# Fitting a helical minibinder to an OsmC family peroxiredoxin

An exposed patch of β-strands and loops poses a mixed chemical problem. Aliphatic side chains lie among charged residues and backbone polar groups, so a binder must cover the former while compensating the latter for the water they lose. The site considered here belonged to an OsmC family peroxiredoxin from *Nocardioides*, and the binder was a helical protein of 81 residues. All structures and binding outcomes were computed rather than measured.

Target sequence: MSATATVTTRTTGQPGRYILSAEGRHLVVDASAMTGGVAEAFVAQELLVGALATCAQAVVFAKGEEFEIRPTFVTVEVESDRDPEASPPVYSSITMDFVLGGIAQEDAQRLVDEFTSLCPIYYTVSQAAPMTVTVRVEP

Starting binder sequence: NPLLEEAVDAFLEAVENYDEDDREDRVAVLTAANGLLAALSAAMQEGERDEAKEVVDEIIEKYRDDPELEDILEAMELTVQ

Folding the sequences together gives this model.
């Protein structure tokens, strides 16, 4: 089977509001305030960093099962920033802050290192924007 | 389908008293709408097509004349076709 993902967007009768579709799933999404939208639904920048956060959760738990390292929770905060003067208009930084519960710091770092090594979304984005990843644990 | 019923109830509650000039109300309606779209998609995938279509038909009949909901209703129709 192909490793292909296909999404479409279509306009609605409301400017700056679109329908994002994949495989029969649909979400209402908005243009950002910077492009004239009202940003009352998820916008493109949030969807981009949301993909990083989602893959991070998936890889951390899959490798946690493989290594028998089982955090009680995982929180991933992802922030993207851009220089409004940049040309080309690339993000100036993307930070990913992980908090894992109930495991040792070394184990948490090992799981996150698997994510940065295995996630194609992370690799692709890291070719274009500076990435910073931090990992800490809580009891 | 209890997950679909919960999503319908949340959407109807968000819309019932919403003030279209209040950003928080508009965000709440969109949040509930996107939750209902997910529940409709799940129902369609689980073979509950008749229930999903009936839910959408009832919502469209109730809100077809509200221009602020037009895009949301369009997404619901797409989900159940």
């Amino acid at each position: 089977m192909s490793a292909t993902a296909t999404v479409t967007t279509r306009t609605t009768g409301q400017p700056g509001r679109y329908i994002l579709s994949a495989e029969g799933r649909h979400l209402v999404v908005d243009a950002s305030a910077m492009t004239g939208g009202v940003a009352e639904a998820f916008v493109a920048q949030e969807l981009l960093v949301g993909a990083l956060a989602t893959c991070a959760q998936a890889v951390v738990f899959a490798k946690g099962e493989e290594f028998e390292i089982r955090p009680t929770f995982v929180t991933v905060e992802v922030e993207s920033d851009r220089d409004p003067e940049a040309s080309p208009p690339v993000y100036s930084s993307i930070t990913m802050d992980f908090v894992l519960g109930g495991i040792a710091q070394e184990d948490a770092q090992r799981l996150v290192d698997e994510f940065t090594s295995l996630c194609p979304i992370y690799y692709t984005v890291s070719q274009a924007a500076p990435m910073t990843v931090t990992v800490r644990v809580e009891p | 389908n209890p997950l679909l019923e919960e999503a319908v109830d949340a959407f109807l509650e968000a819309v019932e008293n919403y003030d279209e000039d209040d950003r928080e109300d508009r965000v709440a309606v969109l949040t509930a709408a996107n939750g209902l779209l997910a529940a409709l998609s799940a129902a369609m995938q689980e073979g509950e097509r008749d229930e999903a279509k009936e839910v959408v038909d009832e919502i469209i009949e109730k809100y077809r004349d509200d221009p602020e909901l037009e895009d949301i209703l369009e997404a619901m129709e797409l989900t159940v076709q």

The binder faced the target with helices 2 and 4. A script chose the edits and applied them to the reference, meaning the best design so far, which was initially the starting sequence.

## 1. L78I

L78I replaced a helix 4 leucine that lay against target Arg10, Ile19 and His26. The edit left the predicted stability of the complex essentially unchanged and was not kept. Isoleucine still met target Arg10 and His26 but not Ile19, suggesting that this particular contact was dispensable.

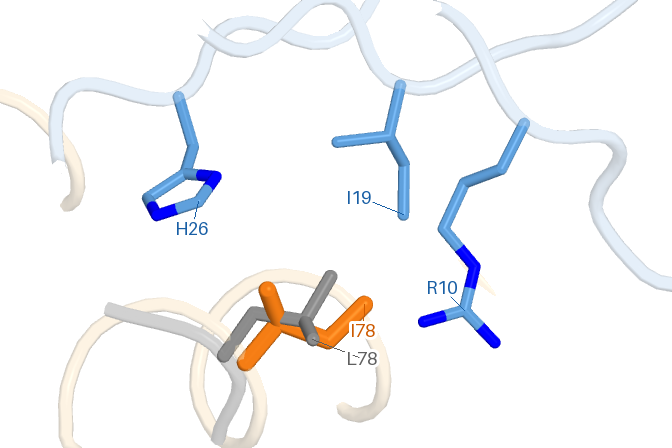
L78I beside target Arg10, Ile19 and His26, with the old side chain in gray, the new one in orange and target residues in blue. These views use one predicted model apiece and draw its polar contacts as dashes; the discussion ignores those that don't recur across predictions.

## 2. R23Y

R23Y removed a helix 2 arginine that formed a salt bridge with target Glu40 and hydrogen bonds to the backbone of Val38 and Ala39. Carrying this edit, the binder was expected to attach less firmly, and the reference stood. The complex could not be modelled reliably; a rigid phenol may have fitted this target loop poorly.

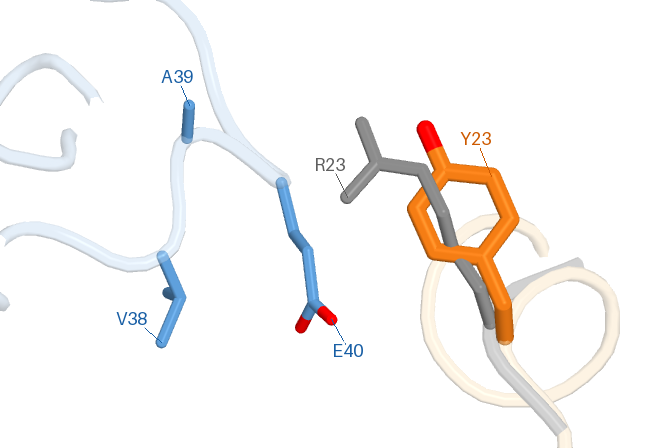
R23Y beside target Val38, Ala39 and Glu40.

## 3. R26E and S41A

On helix 2, R26E reversed a charge paired with target Glu40, while S41A altered a serine that hydrogen-bonded to the target's Gly24 backbone and touched Arg25. In predicted binding, the pair was a step backward and was discarded. No dependable structure emerged. Repulsion from target Glu40 and loss of the serine hydroxyl were both plausible causes.

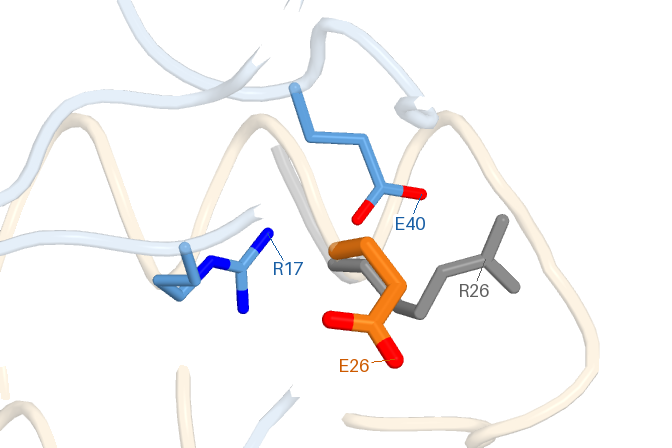
R26E beside target Arg17 and Glu40.

## 4. R26N and N34Y

R26N removed the same salt-bridging arginine, and N34Y replaced a helix 2 asparagine that touched target Leu27 and hydrogen-bonded to the Val28 backbone. Following these edits, the complex was predicted to be less stable, and neither was kept. The binder's placement was uncertain, but either edit could have cost a polar anchor.

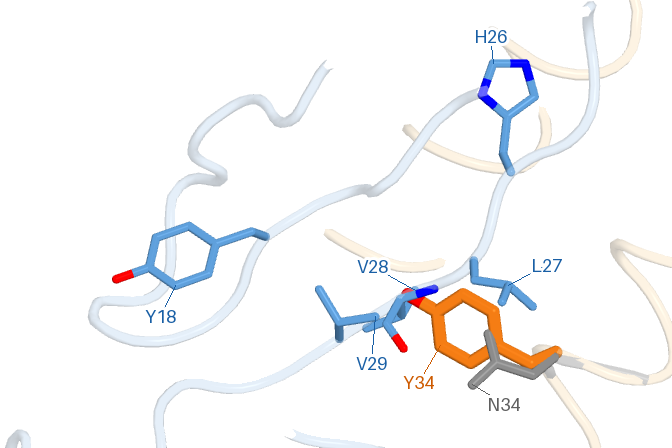
N34Y, overlaid on the reference pose, with target Tyr18, His26, Leu27, Val28 and Val29.

## 5. V27I and L37F

On helix 2, V27I enlarged a valine resting on target Glu40, and L37F enlarged a leucine that only grazed target His26, Leu27 and Val28. Together they destabilized the predicted complex and were dropped. With no trustworthy geometry, crowding at either position remained a conjecture.

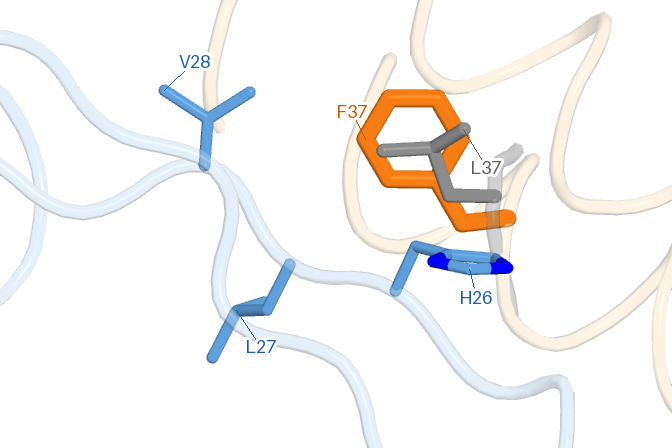
L37F beside target His26, Leu27 and Val28.

## 6. R23M and R26K

R23M and R26K changed both binder arginines that paired with target Glu40. With these edits, the binder was predicted to hold less firmly, so the reference remained. Its contacts could not be assigned. Methionine lacks charge and lysine offers fewer hydrogen bonds than arginine, so either might have loosened the grip on the loop.

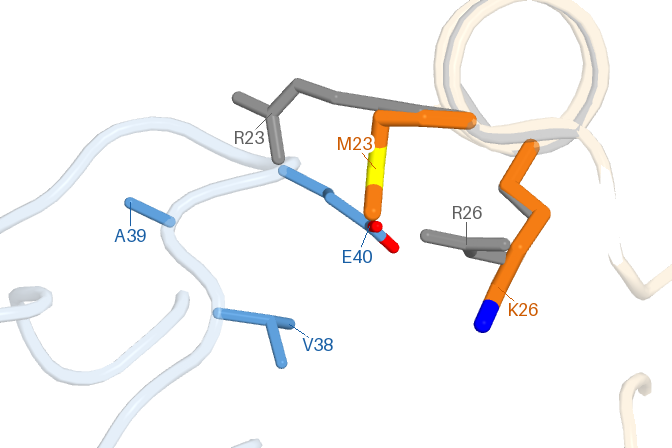
R23M and R26K, overlaid on the reference pose, with target Val38, Ala39 and Glu40.

## 7. L30F and L37R

L30F replaced a helix 2 leucine lying against target Arg17 and Glu40, and L37R put a charge where leucine had skimmed target His26, Leu27 and Val28. In computed binding, the design fell behind the reference and was rejected. Its arrangement was unresolved, leaving aromatic bulk and the added charge as possible explanations.

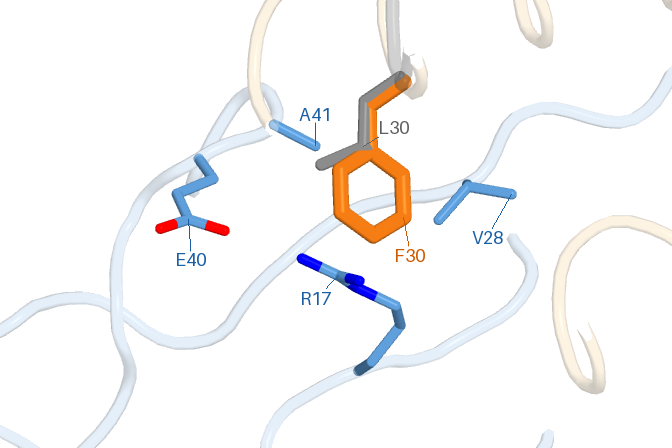
L30F, overlaid on the reference pose, with target Arg17, Val28, Glu40 and Ala41.

## 8. S41L

S41L alone replaced the serine that touched target Arg25 and bonded to the Gly24 backbone. After this edit, the modelled complex was less stable, and serine was retained. No clear binding mode was found. Leucine, like the earlier alanine, has no hydroxyl, which suggested that the hydrogen bond mattered, although size may also have contributed.

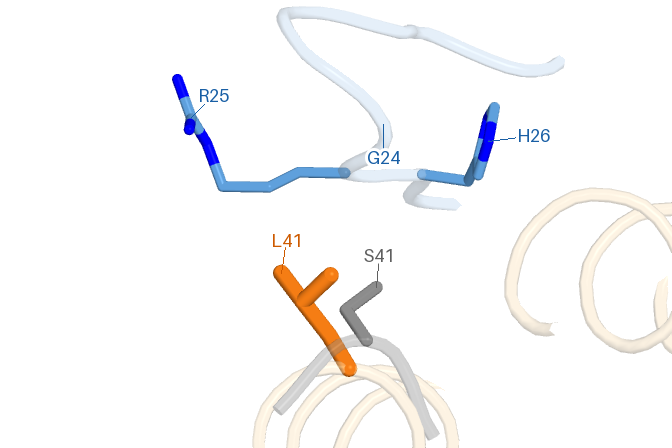
S41L beside target Gly24, Arg25 and His26.

## 9. N34S and T79Y

N34S shortened the asparagine bonded to the target's Val28 backbone, and T79Y enlarged a helix 4 threonine in marginal contact with target Gly24 and His26. The pair was predicted to destabilize the complex and was set aside. The structure was too uncertain to show whether serine fell short of the backbone or tyrosine lacked room.

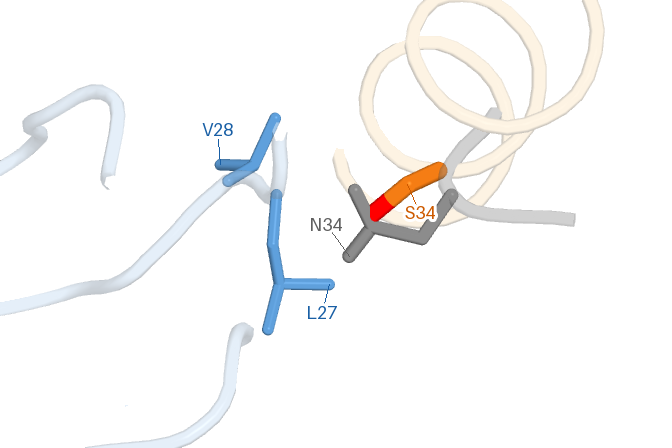
N34S beside target Leu27 and Val28.

## 10. L30I and A75N

L30I reshaped the leucine against target Arg17 and Glu40, while A75N replaced a helix 4 alanine resting on target Ile19. Carrying both, the binder was expected to attach less firmly, and neither was adopted. No reliable complex was obtained. A polar amide may have suited the isoleucine surface poorly, but its effect could not be separated from that of L30I.

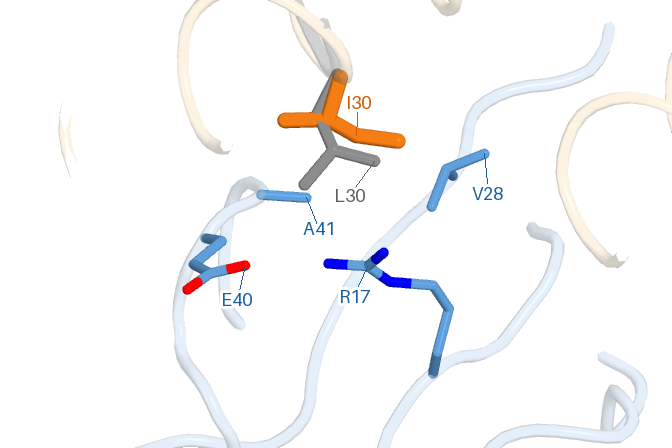
L30I beside target Arg17, Val28, Glu40 and Ala41.

## 11. D71Y and E74D

On helix 4, D71Y replaced an aspartate that touched target Thr12 and formed a salt bridge with Arg17, and E74D shortened a glutamate lying on target Ile19. For predicted binding, this was neither a clear gain nor a loss, and the reference stood. Tyrosine spread across target Thr12, Gln14, Arg17 and Val28, whereas binder Asp74 scarcely reached target Ile19 and binder Arg23 lost its hydrogen bonds to the target backbone. The broader packing may have offset these losses and that of the salt bridge.

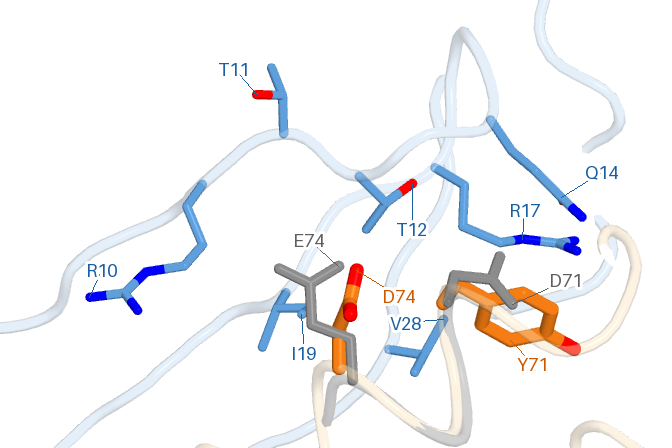
D71Y and E74D with target Arg10, Thr11, Thr12, Gln14, Arg17, Ile19 and Val28.

## 12. R23H

R23H replaced the arginine that engaged target Glu40 and the backbone of Val38 and Ala39. Following the edit, the predicted complex was about equally stable, so arginine stayed. Histidine lay against target Glu40 and hydrogen-bonded to it. A compact polar ring could apparently substitute where the larger tyrosine could not.

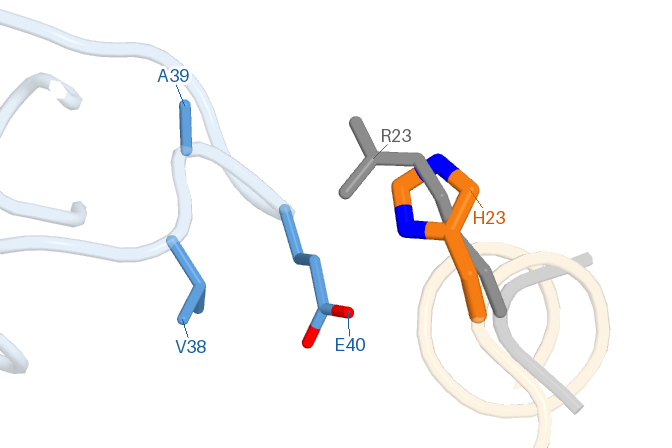
R23H beside target Val38, Ala39 and Glu40.

## 13. T79L

T79L changed only the threonine at the fringe of target Gly24 and His26. The edit destabilized the computed complex and was discarded. The binder could not be placed with confidence, and threonine's slight contacts did not explain the result, although both replacements tried here were larger.

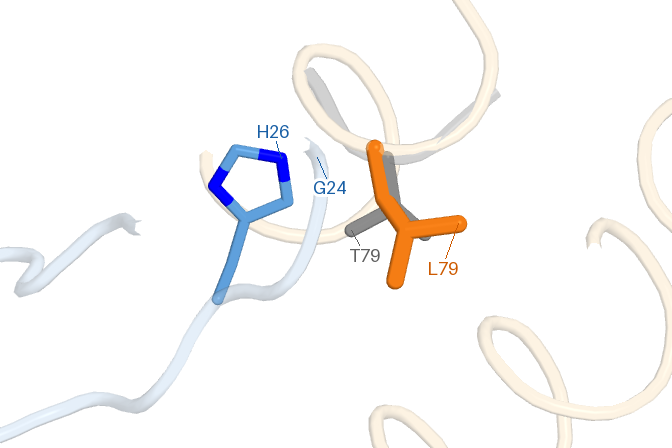
T79L beside target Gly24 and His26.

## 14. L30V

L30V shortened the leucine that met target Arg17 and Glu40. Carrying it, the binder was predicted to attach more firmly, and this design became the reference. Valine settled against target Val28 and Ala41 instead. Exchanging charged neighbors for nonpolar ones probably suited a small hydrocarbon side chain; the similarly branched but larger isoleucine had been tried only alongside another edit.

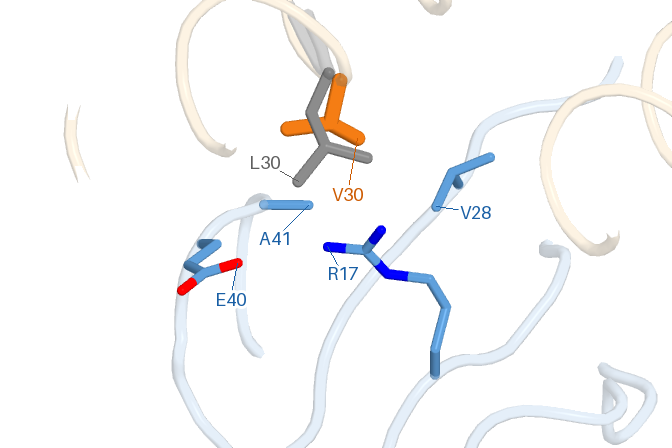
L30V beside target Arg17, Val28, Glu40 and Ala41.

## 15. D71S

D71S removed the aspartate that touched target Thr12 and paired with Arg17. In predicted binding, it was an improvement and joined L30V in the reference. Serine hydrogen-bonded to target Thr12 and Gln14, made a backbone hydrogen bond with Gln14, and stayed against Arg17. Binder Glu70 also came to rest on target Gly13, and binder Arg23 on target Glu40. A short hydroxyl side chain seemingly let the helix fit the loop closely enough to outweigh the lost salt bridge.

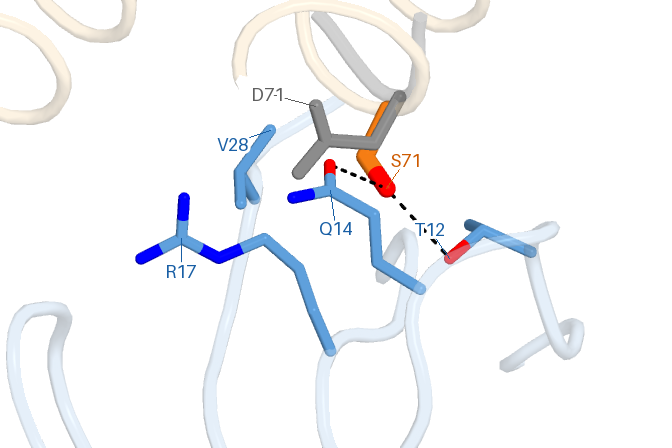
D71S beside target Thr12, Gln14, Arg17 and Val28.

## 16. V30F and E74R

V30F enlarged the valine, which now touched target Arg17, Val28 and Ala41, and E74R reversed the charge lying over target Ile19. Following these edits, the complex was predicted to be far less stable, and both were rejected. Phenylalanine lost contact with target Ala41. Arginine bonded to the target's Thr11 backbone but approached the like charge of Arg10, and binder Ser71 lost its hydrogen bond to target Thr12. Bulk, repulsion or both may have outweighed the contacts gained.

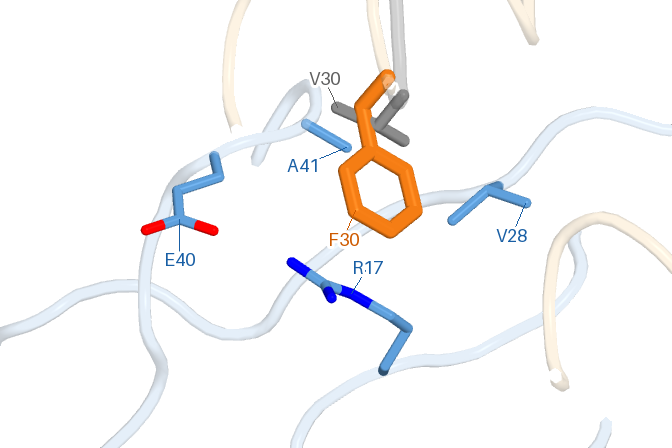
V30F beside target Arg17, Val28, Glu40 and Ala41.

## 17. L37K

L37K replaced the leucine that brushed target His26, Leu27 and Val28. The edit strongly destabilized the modelled complex and was not kept. Lysine pressed against target His26 and Leu27, while binder Val30 lost target Ala41 and binder Glu70 lost target Gly13. Partial burial of a charge probably carried a penalty, as it may have with arginine earlier.

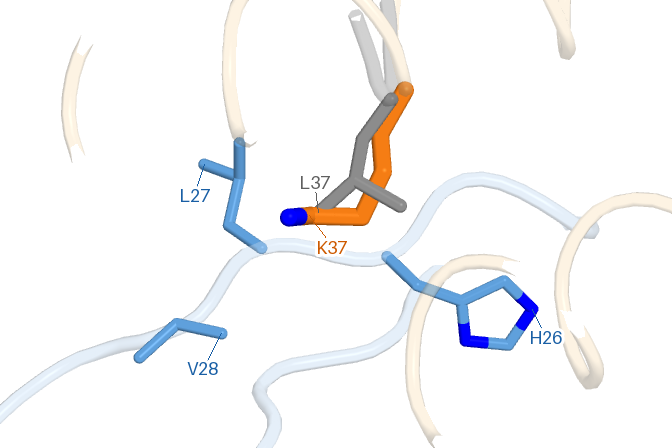
L37K beside target His26, Leu27 and Val28.

## 18. V30E

V30E introduced an acid where valine met target Arg17, Val28 and Ala41. With this edit, the binder was expected to attach far less firmly, so valine remained. Glutamate formed a salt bridge with target Arg17 but left Val28 and Ala41 and lay against Glu40. The ion pair apparently could not repay the lost nonpolar packing and the proximity of another acid.

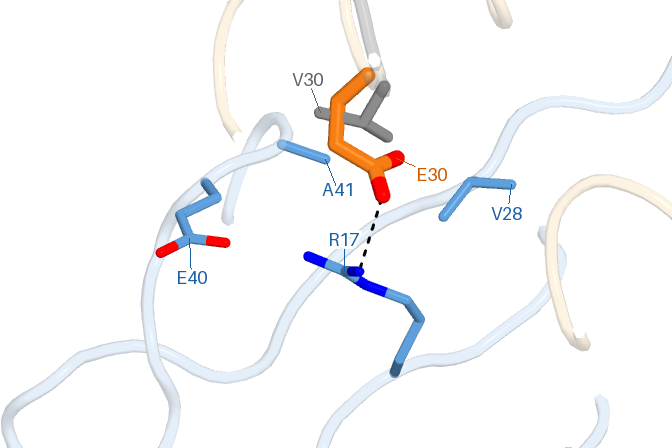
V30E beside target Arg17, Val28, Glu40 and Ala41.

## 19. A33G and E74L

A33G changed a helix 2 alanine with no consistent target contact, and E74L replaced the glutamate on target Ile19. In computed binding, the pair improved on the reference and was carried forward. Glycine likewise found no stable partner, and leucine stayed on target Ile19. Binder Asn34 gained packing against target Val28, and binder Glu70 exchanged its packing on target Gly13 for a hydrogen bond to that backbone. Leucine plausibly matched isoleucine better than the charged residues tried here, but neither edit was tested alone.

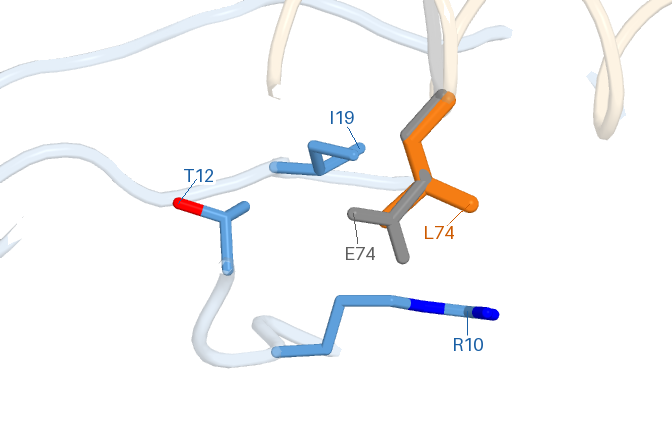
E74L beside target Arg10, Thr12 and Ile19.

## The resulting binder and the preferences of the site

Design 19 was the best overall. It carried L30V, A33G, D71S and E74L, had a confidently modelled interface, and was predicted to bind far better than the starting sequence.

Final binder sequence: NPLLEEAVDAFLEAVENYDEDDREDRVAVVTAGNGLLAALSAAMQEGERDEAKEVVDEIIEKYRDDPELESILLAMELTVQ

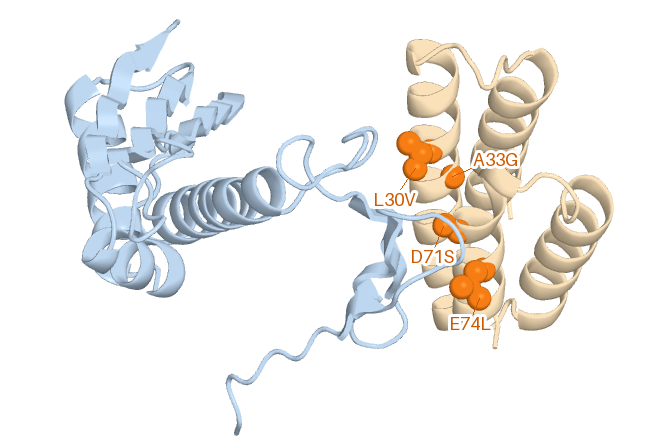
The final complex, with the target in pale blue, the binder in pale orange and side chains that differ from the start as orange spheres.

On binder helix 2, the predictions favored polar anchors around a compact nonpolar contact. Arg23 and Arg26 engaged target Glu40, with Val27 alongside and histidine tolerated at position 23. Valine suited position 30, against target Val28 and Ala41, and binder Asn34 bonded to the strand backbone. Binder Leu37 and Ser41, like Thr79 on helix 4, were best left alone, although none was a main contact in the final model.

On helix 4, the predictions favored a small hydrogen-bonding residue at position 71, facing target Thr12 and Gln14. The preferred design also covered target Ile19 with aliphatic side chains at positions 74, 75 and 78.

Single edits to the binder argued against an acid at position 30, lysine at 37, tyrosine at 23 and leucine at 41 or 79. Paired edits cast less certain doubt on an aromatic ring at 30, a positive charge at 74 and replacement of Arg26 or Asn34. Overall, the predictions favored close-fitting side chains over salt bridges to target Arg17.